The target was a YdhG-like domain-containing protein: MKSEVAKSIDEYIGRFPKDVQDILQKVRSIIQKEAPEASEAISYAMPTFVQNGNLVHFAAYAKHIGFYALPSGNLAFQKEISKYKNGKGSIQFPLDEPIPYTLIKKIVKFRVSENLEKQKKKTQKKKTTNSKKPILKKS

The starting binder was a nanobody, numbered sequentially along its chain: QVQLVESGGGLVQAEGSLRLSCLVSGDIPEDYVLGWYRQAPGKQREFVARISSDGIILYADSVRGRFTISKDNSKKTLYLQMGSLQPEDTAVYYCRLASENSYWGQGTQVTVSS

Folding the sequences together gives this model.
Amino acid sequence: MKSEVAKSIDEYIGRFPKDVQDILQKVRSIIQKEAPEASEAISYAMPTFVQNGNLVHFAAYAKHIGFYALPSGNLAFQKEISKYKNGKGSIQFPLDEPIPYTLIKKIVKFRVSENLEKQKKKTQKKKTTNSKKPILKKS
Amino acid sequence: QVQLVESGGGLVQAEGSLRLSCLVSGDIPEDYVLGWYRQAPGKQREFVARISSDGIILYADSVRGRFTISKDNSKKTLYLQMGSLQPEDTAVYYCRLASENSYWGQGTQVTVSS
């Protein structure tokens, strides 16, 4: 099973023909612009952006780009994605139609805010839990 | 309203070349994808190539390396330069503009003889 899963977004994109690479790089750049503090990773064998947890994933298939907004993203943009084939957290953007870069930006912006809010709640819970640990002076 | 008119089809020998044109008129949207599709008798219409308004190109695997899509914005014309033509490229070729709506031309016949 050596080197079947790409280890970086660069390696993943580099496996495709040049014209497919151009489309994937455009999708990547749109996400980067909207989430400039996100890091890149590979999760589920797919390009992944991470900021306070997984933000989104994307991949190229034979006739579409798979964009993974996670279930909360799909729910929040239910109306806008209804014209695309979609699952609970996945959306298919046909390669022979305009890729909705503005919608991608909106979804990424939502996911960034959602992850930040979840992280703030985790940080608040950590402070509350640490405050409840007794620091007792033996006197 | 967008109108598309294809031209340049015809009969060509195998290994030959042909250039298709598609004149685009009307109120062209800012964001669009212009593309070529083809339909052989008894088959479903299939994607051939596309170019977006910002110039990003994609080809079907079966034509990559043999066909070149391009556009001339000043002439409002989409082109398909077809090379190394084979009998299986025989089809009616359609021009399409995709945006919020899809607009199709009436097609031009390409016939490749062996």

Every structure and effect reported here came from a computed prediction of the interface, not from measurement.

The E100D substitution seemed to do little to predicted binding. In the binder's CDR3, E100 had only grazed target K83, whereas the shorter D100 formed a salt bridge with it. The new charge pair brought no evident benefit, so the starting design remained the template, the best design so far and the parent of the next variant.

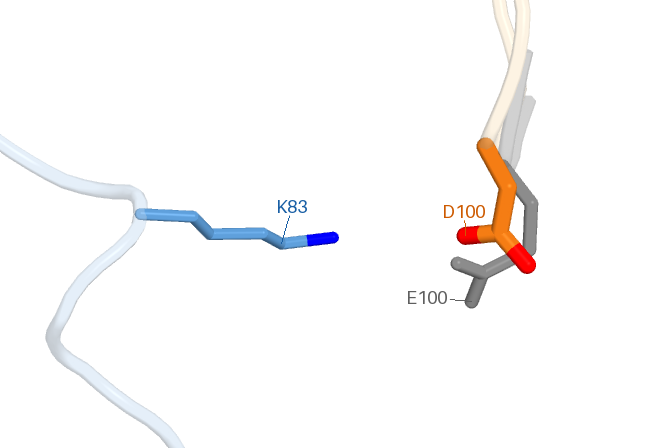
Binder substitution E100D beside target K83, with the old side chain in gray, the new one in orange and the target in blue. Dashes in these pictures mark polar contacts in a single prediction; some don't hold up in repeat predictions, and the text doesn't count them.

In the variant combining L58D and R96H, the binder's predicted hold on the target was far weaker. L58 in CDR2 had rested against target D19, V20, I23 and L95, and R96 in CDR3 had formed salt bridges with target D96 and E97. The variant could not be placed reliably. Lost hydrophobic packing, lost positive charge or both could have been responsible.

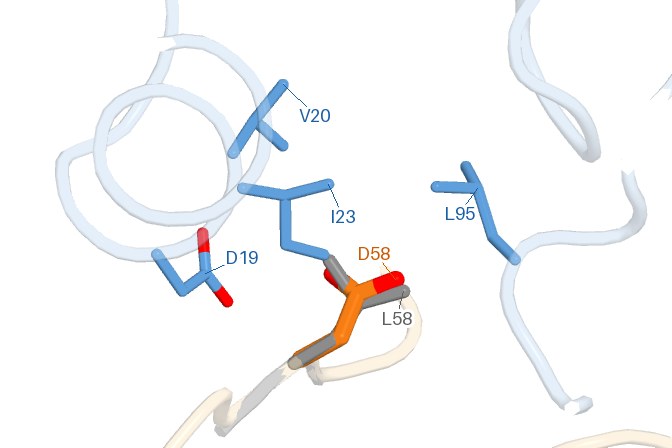
L58D laid onto the template's pose, with target D19, V20, I23 and L95.

For S99Y, the predicted consequence for complex formation was a loss. Serine and tyrosine at this CDR3 position both made only marginal contact with target P98, so the contacts did not explain the decline.

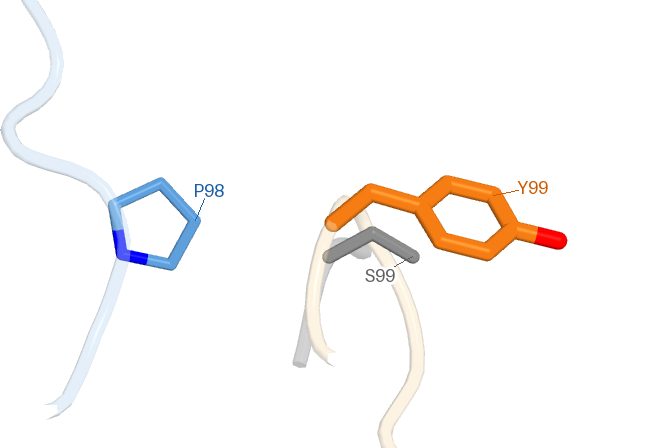
S99Y beside target P98.

I56V, compared with the template, was predicted to reduce affinity sharply. I56 in CDR2 had packed against target I23 and K26, and the valine variant had no dependable binding orientation. Valine is only one carbon smaller, which suggested that isoleucine's full reach was needed to meet this target helix.

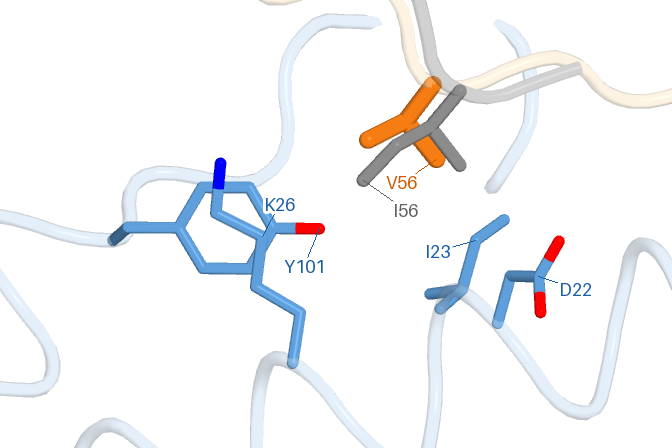
I56V with target D22, I23, K26 and Y101.

The L58Y substitution seemed to hurt predicted binding. Tyrosine kept leucine's contacts with target D19, I23 and L95 but not V20. Elsewhere, binder V33 lost contact with target E97, and binder Y37 lost its hydrogen bond and packing with target D96. The bulky ring may have shifted the binder away from that target loop.

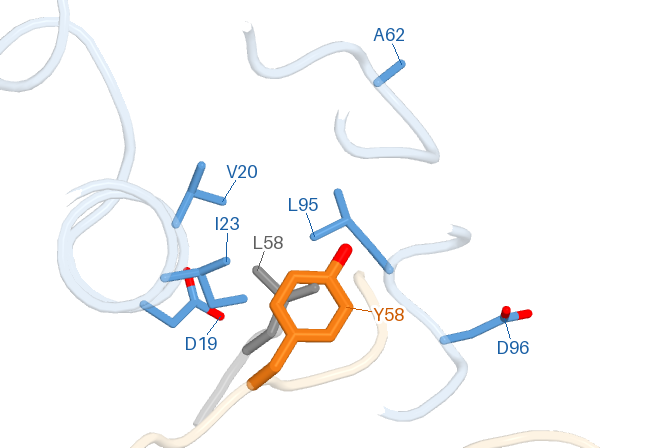
L58Y with target D19, V20, I23, L95 and D96.

In the variant carrying Y59D and R96L, the binder's modelled hold was far weaker. Y59 in CDR2 had made a backbone hydrogen bond to target D19, and binder R96 had paired with target D96 and E97. No reliable complex emerged. Aspartate might have repelled D19, and leucine could not form salt bridges, but the two effects were not separable.

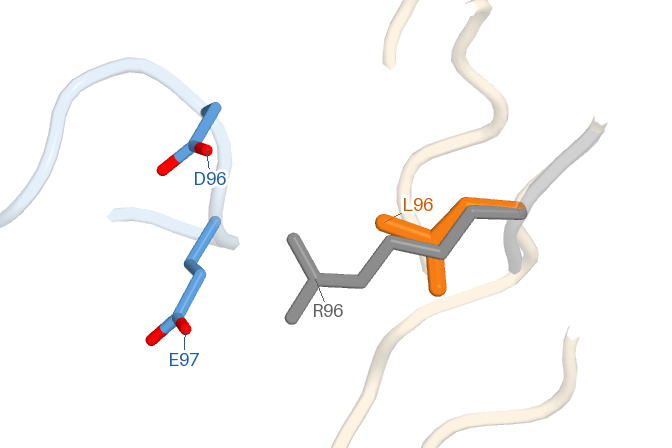
R96L laid onto the template's pose, with target D96 and E97.

For R96E alone, the computed consequence was a large loss in complex formation. A negative side chain replaced the arginine that had bridged target D96 and E97, and the binder's placement became uncertain. Together with the histidine and leucine variants, this suggested that the acidic loop needed a positively charged partner.

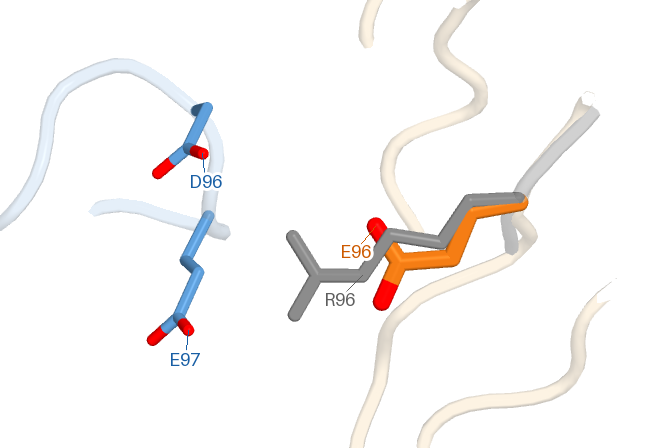
R96E laid onto the template's pose, with target D96 and E97.

S99A, relative to the template, was predicted to enhance affinity. Alanine, like serine, scarcely reached target P98, but V33 in the binder's CDR1 gained packing against target D96. Given the tyrosine result, a small nonpolar residue here may have let neighboring binder residues settle closer to the target. This variant became the template.

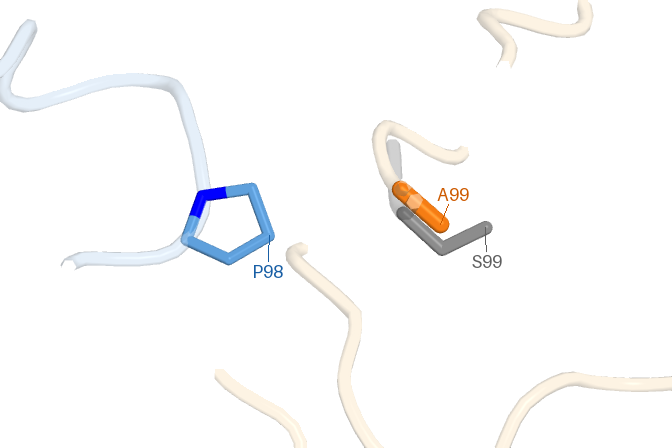
S99A beside target P98.

The L58F substitution appeared to hurt modelled binding. Phenylalanine retained the template's contacts with target I23 and L95 and added D19, while binder R50 gained a hydrogen bond to the backbone of target E97 and packing against P98. However, binder V33 parted from target D96 and E97, and binder Y37 lost its hydrogen bond to D96. As with tyrosine, an aromatic ring seemed to disturb contacts elsewhere.

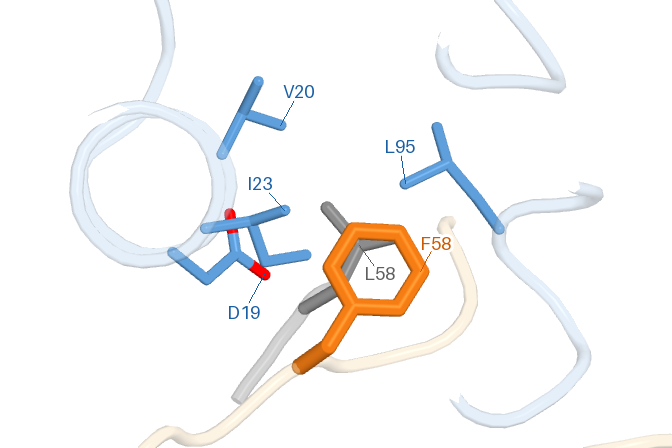
L58F with target D19, V20, I23 and L95.

In the variant with I57T and S102I, the binder's predicted hold was stronger. Position 57 in CDR2 stayed at the fringe of target D19 and I23. In CDR3, I102 brushed target E97, where serine had made no consistent contact, and binder R96 gained a hydrogen bond to the backbone of target D96. Neither substitution could be credited alone, and both entered the template.

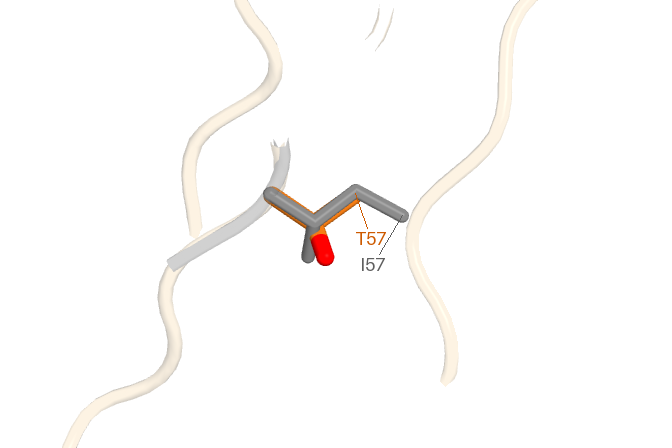
I57T, with no target residue close enough to be drawn.

For S52A, the predicted consequence for complex formation was a gain. Neither residue at this CDR2 position made lasting contact with the target. Nearby, binder I56 gained packing against target D22, while binder L58 lost a contact with V20 that had come and gone between templates. The benefit was probably indirect, perhaps an adjustment of CDR2, and S52A was carried forward.

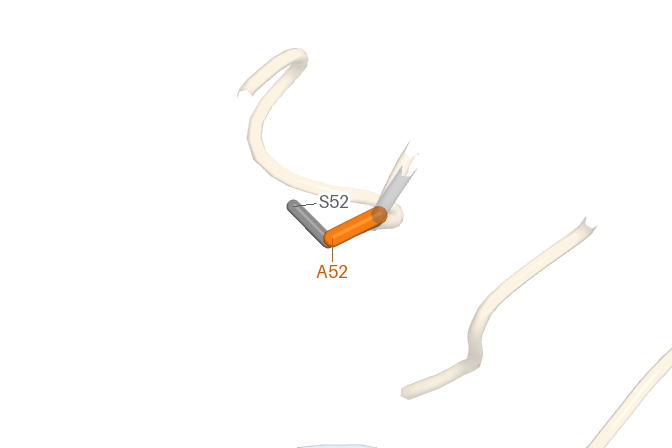
S52A, with no target residue near enough to be shown.

Y32F and A98V together were predicted to reduce affinity relative to the template. Position 32 in CDR1 remained in marginal contact with target P98. In CDR3, A98 had packed against target E97, and valine reached P98 as well. Crowding by valine or loss of the tyrosine hydroxyl was possible, but the contacts gave no clear cause.

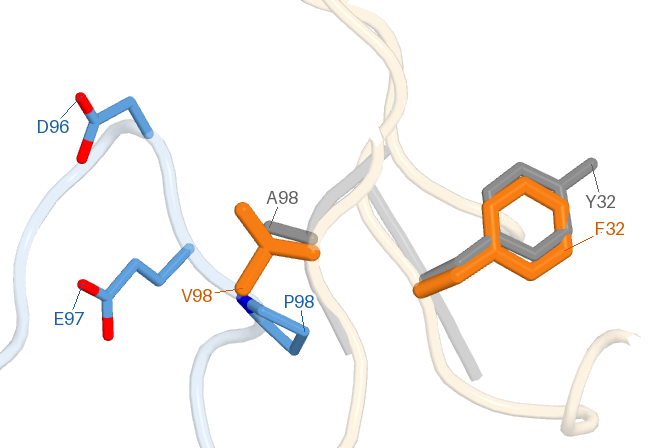
A98V and Y32F with target D96, E97 and P98.

The V33S substitution seemed to hurt predicted binding severely. V33 in CDR1 had lain against target D96, E97 and P98. Serine still touched the latter two and formed a hydrogen bond to the D96 backbone. That bond apparently could not make up for the loss of valine's nonpolar surface against the loop.

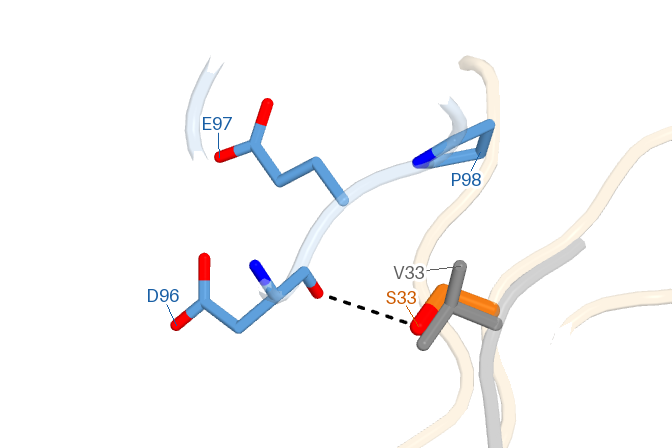
V33S with target D96, E97 and P98.

In the E30D variant, the binder's predicted hold was essentially unchanged. Neither side chain at this CDR1 position engaged the target consistently, and the charge was conserved. The template kept E30.

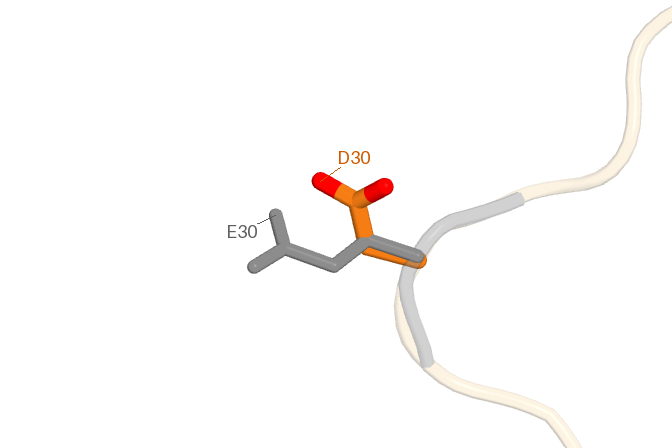
E30D, with no target residue close enough to be drawn.

For D54R, the computed consequence was a large loss in complex formation. D54 in CDR2 had formed a salt bridge with target K26, and the arginine variant could not be positioned with confidence. Reversing the charge probably turned that attraction into repulsion.

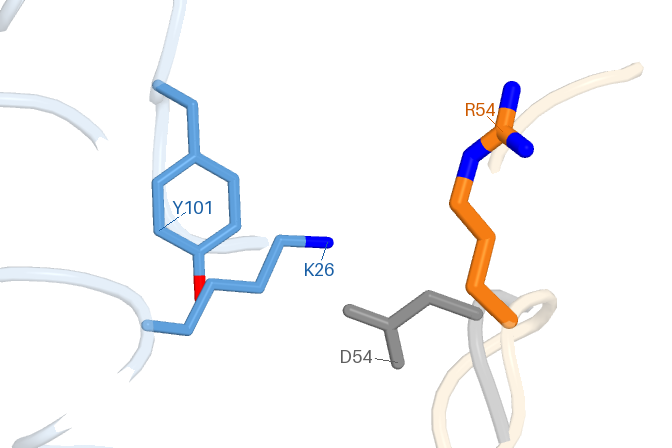
D54R laid onto the template's pose, with target K26 and Y101.

L58E, compared with the template, was predicted to reduce affinity greatly. Binder L58 had packed against target I23 and L95, and glutamate left no well-defined complex. Burying a charge on this hydrophobic patch, close to target D19, was probably costly, consistent with the earlier variant containing L58D.

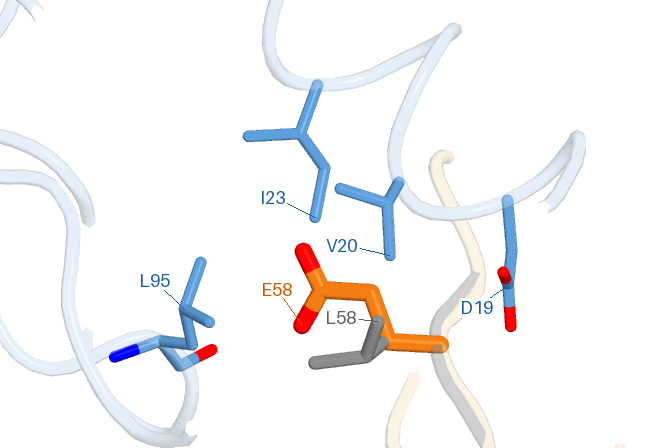
L58E laid onto the template's pose, with target D19, V20, I23 and L95.

The Y59I substitution seemed to make little difference to predicted binding. Isoleucine lost tyrosine's packing against target D19 but kept the backbone hydrogen bond, suggesting that the ring was dispensable at this CDR2 position. The template retained Y59.

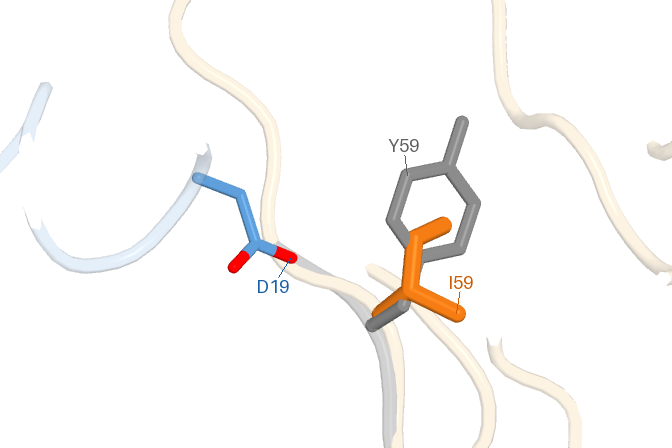
Y59I beside target D19.

The best design overall carried S52A, I57T, S99A and S102I, had a confidently modelled interface, and was predicted to bind far better than the starting nanobody: QVQLVESGGGLVQAEGSLRLSCLVSGDIPEDYVLGWYRQAPGKQREFVARIASDGITLYADSVRGRFTISKDNSKKTLYLQMGSLQPEDTAVYYCRLAAENIYWGQGTQVTVSS

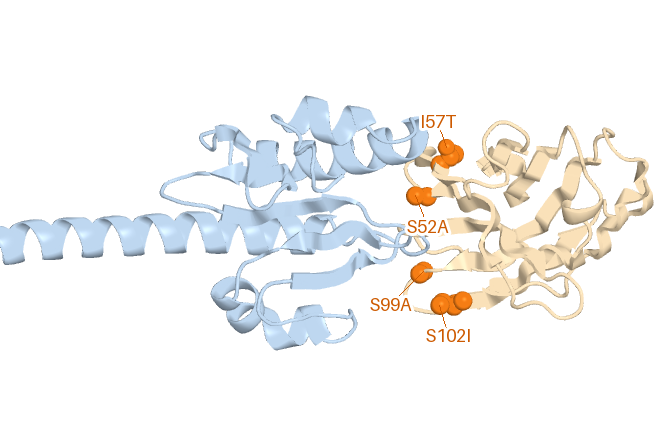
The final complex, with the target in pale blue, the binder in pale orange and the side chains that differ from the start as orange spheres.

The predictions favored a binder that engaged two neighboring regions of the target. At the target's L95–P98 loop, they favored a positive arginine at binder position 96 to pair with target D96, and a nonpolar valine at binder position 33 to lie across D96, E97 and P98. In the final model, binder framework residues Y37 and F47 also met target D96, binder R50 bonded to the L95 backbone, and binder A98 and D31 touched E97 and P98 respectively, although none of these was varied alone.

Along the target's D19–K26 helix, the predictions favored an acidic residue at binder position 54 opposite K26, isoleucine at 56, and leucine at 58 against target I23 and L95. Target D19 was held by a salt bridge from binder R64 and by a backbone hydrogen bond from binder position 59, which tolerated isoleucine.

The predictions disfavored charge reversal at binder positions 54 and 96, acidic or aromatic residues at 58, a shorter side chain at 56, serine at 33 and tyrosine at 99. The predicted gains came from positions with little or no direct target contact: alanines at 52 and 99, and the T57 and I102 pair. Each gain coincided with a new contact made by an unchanged interface residue, which favored keeping the central side chains and refining their surroundings.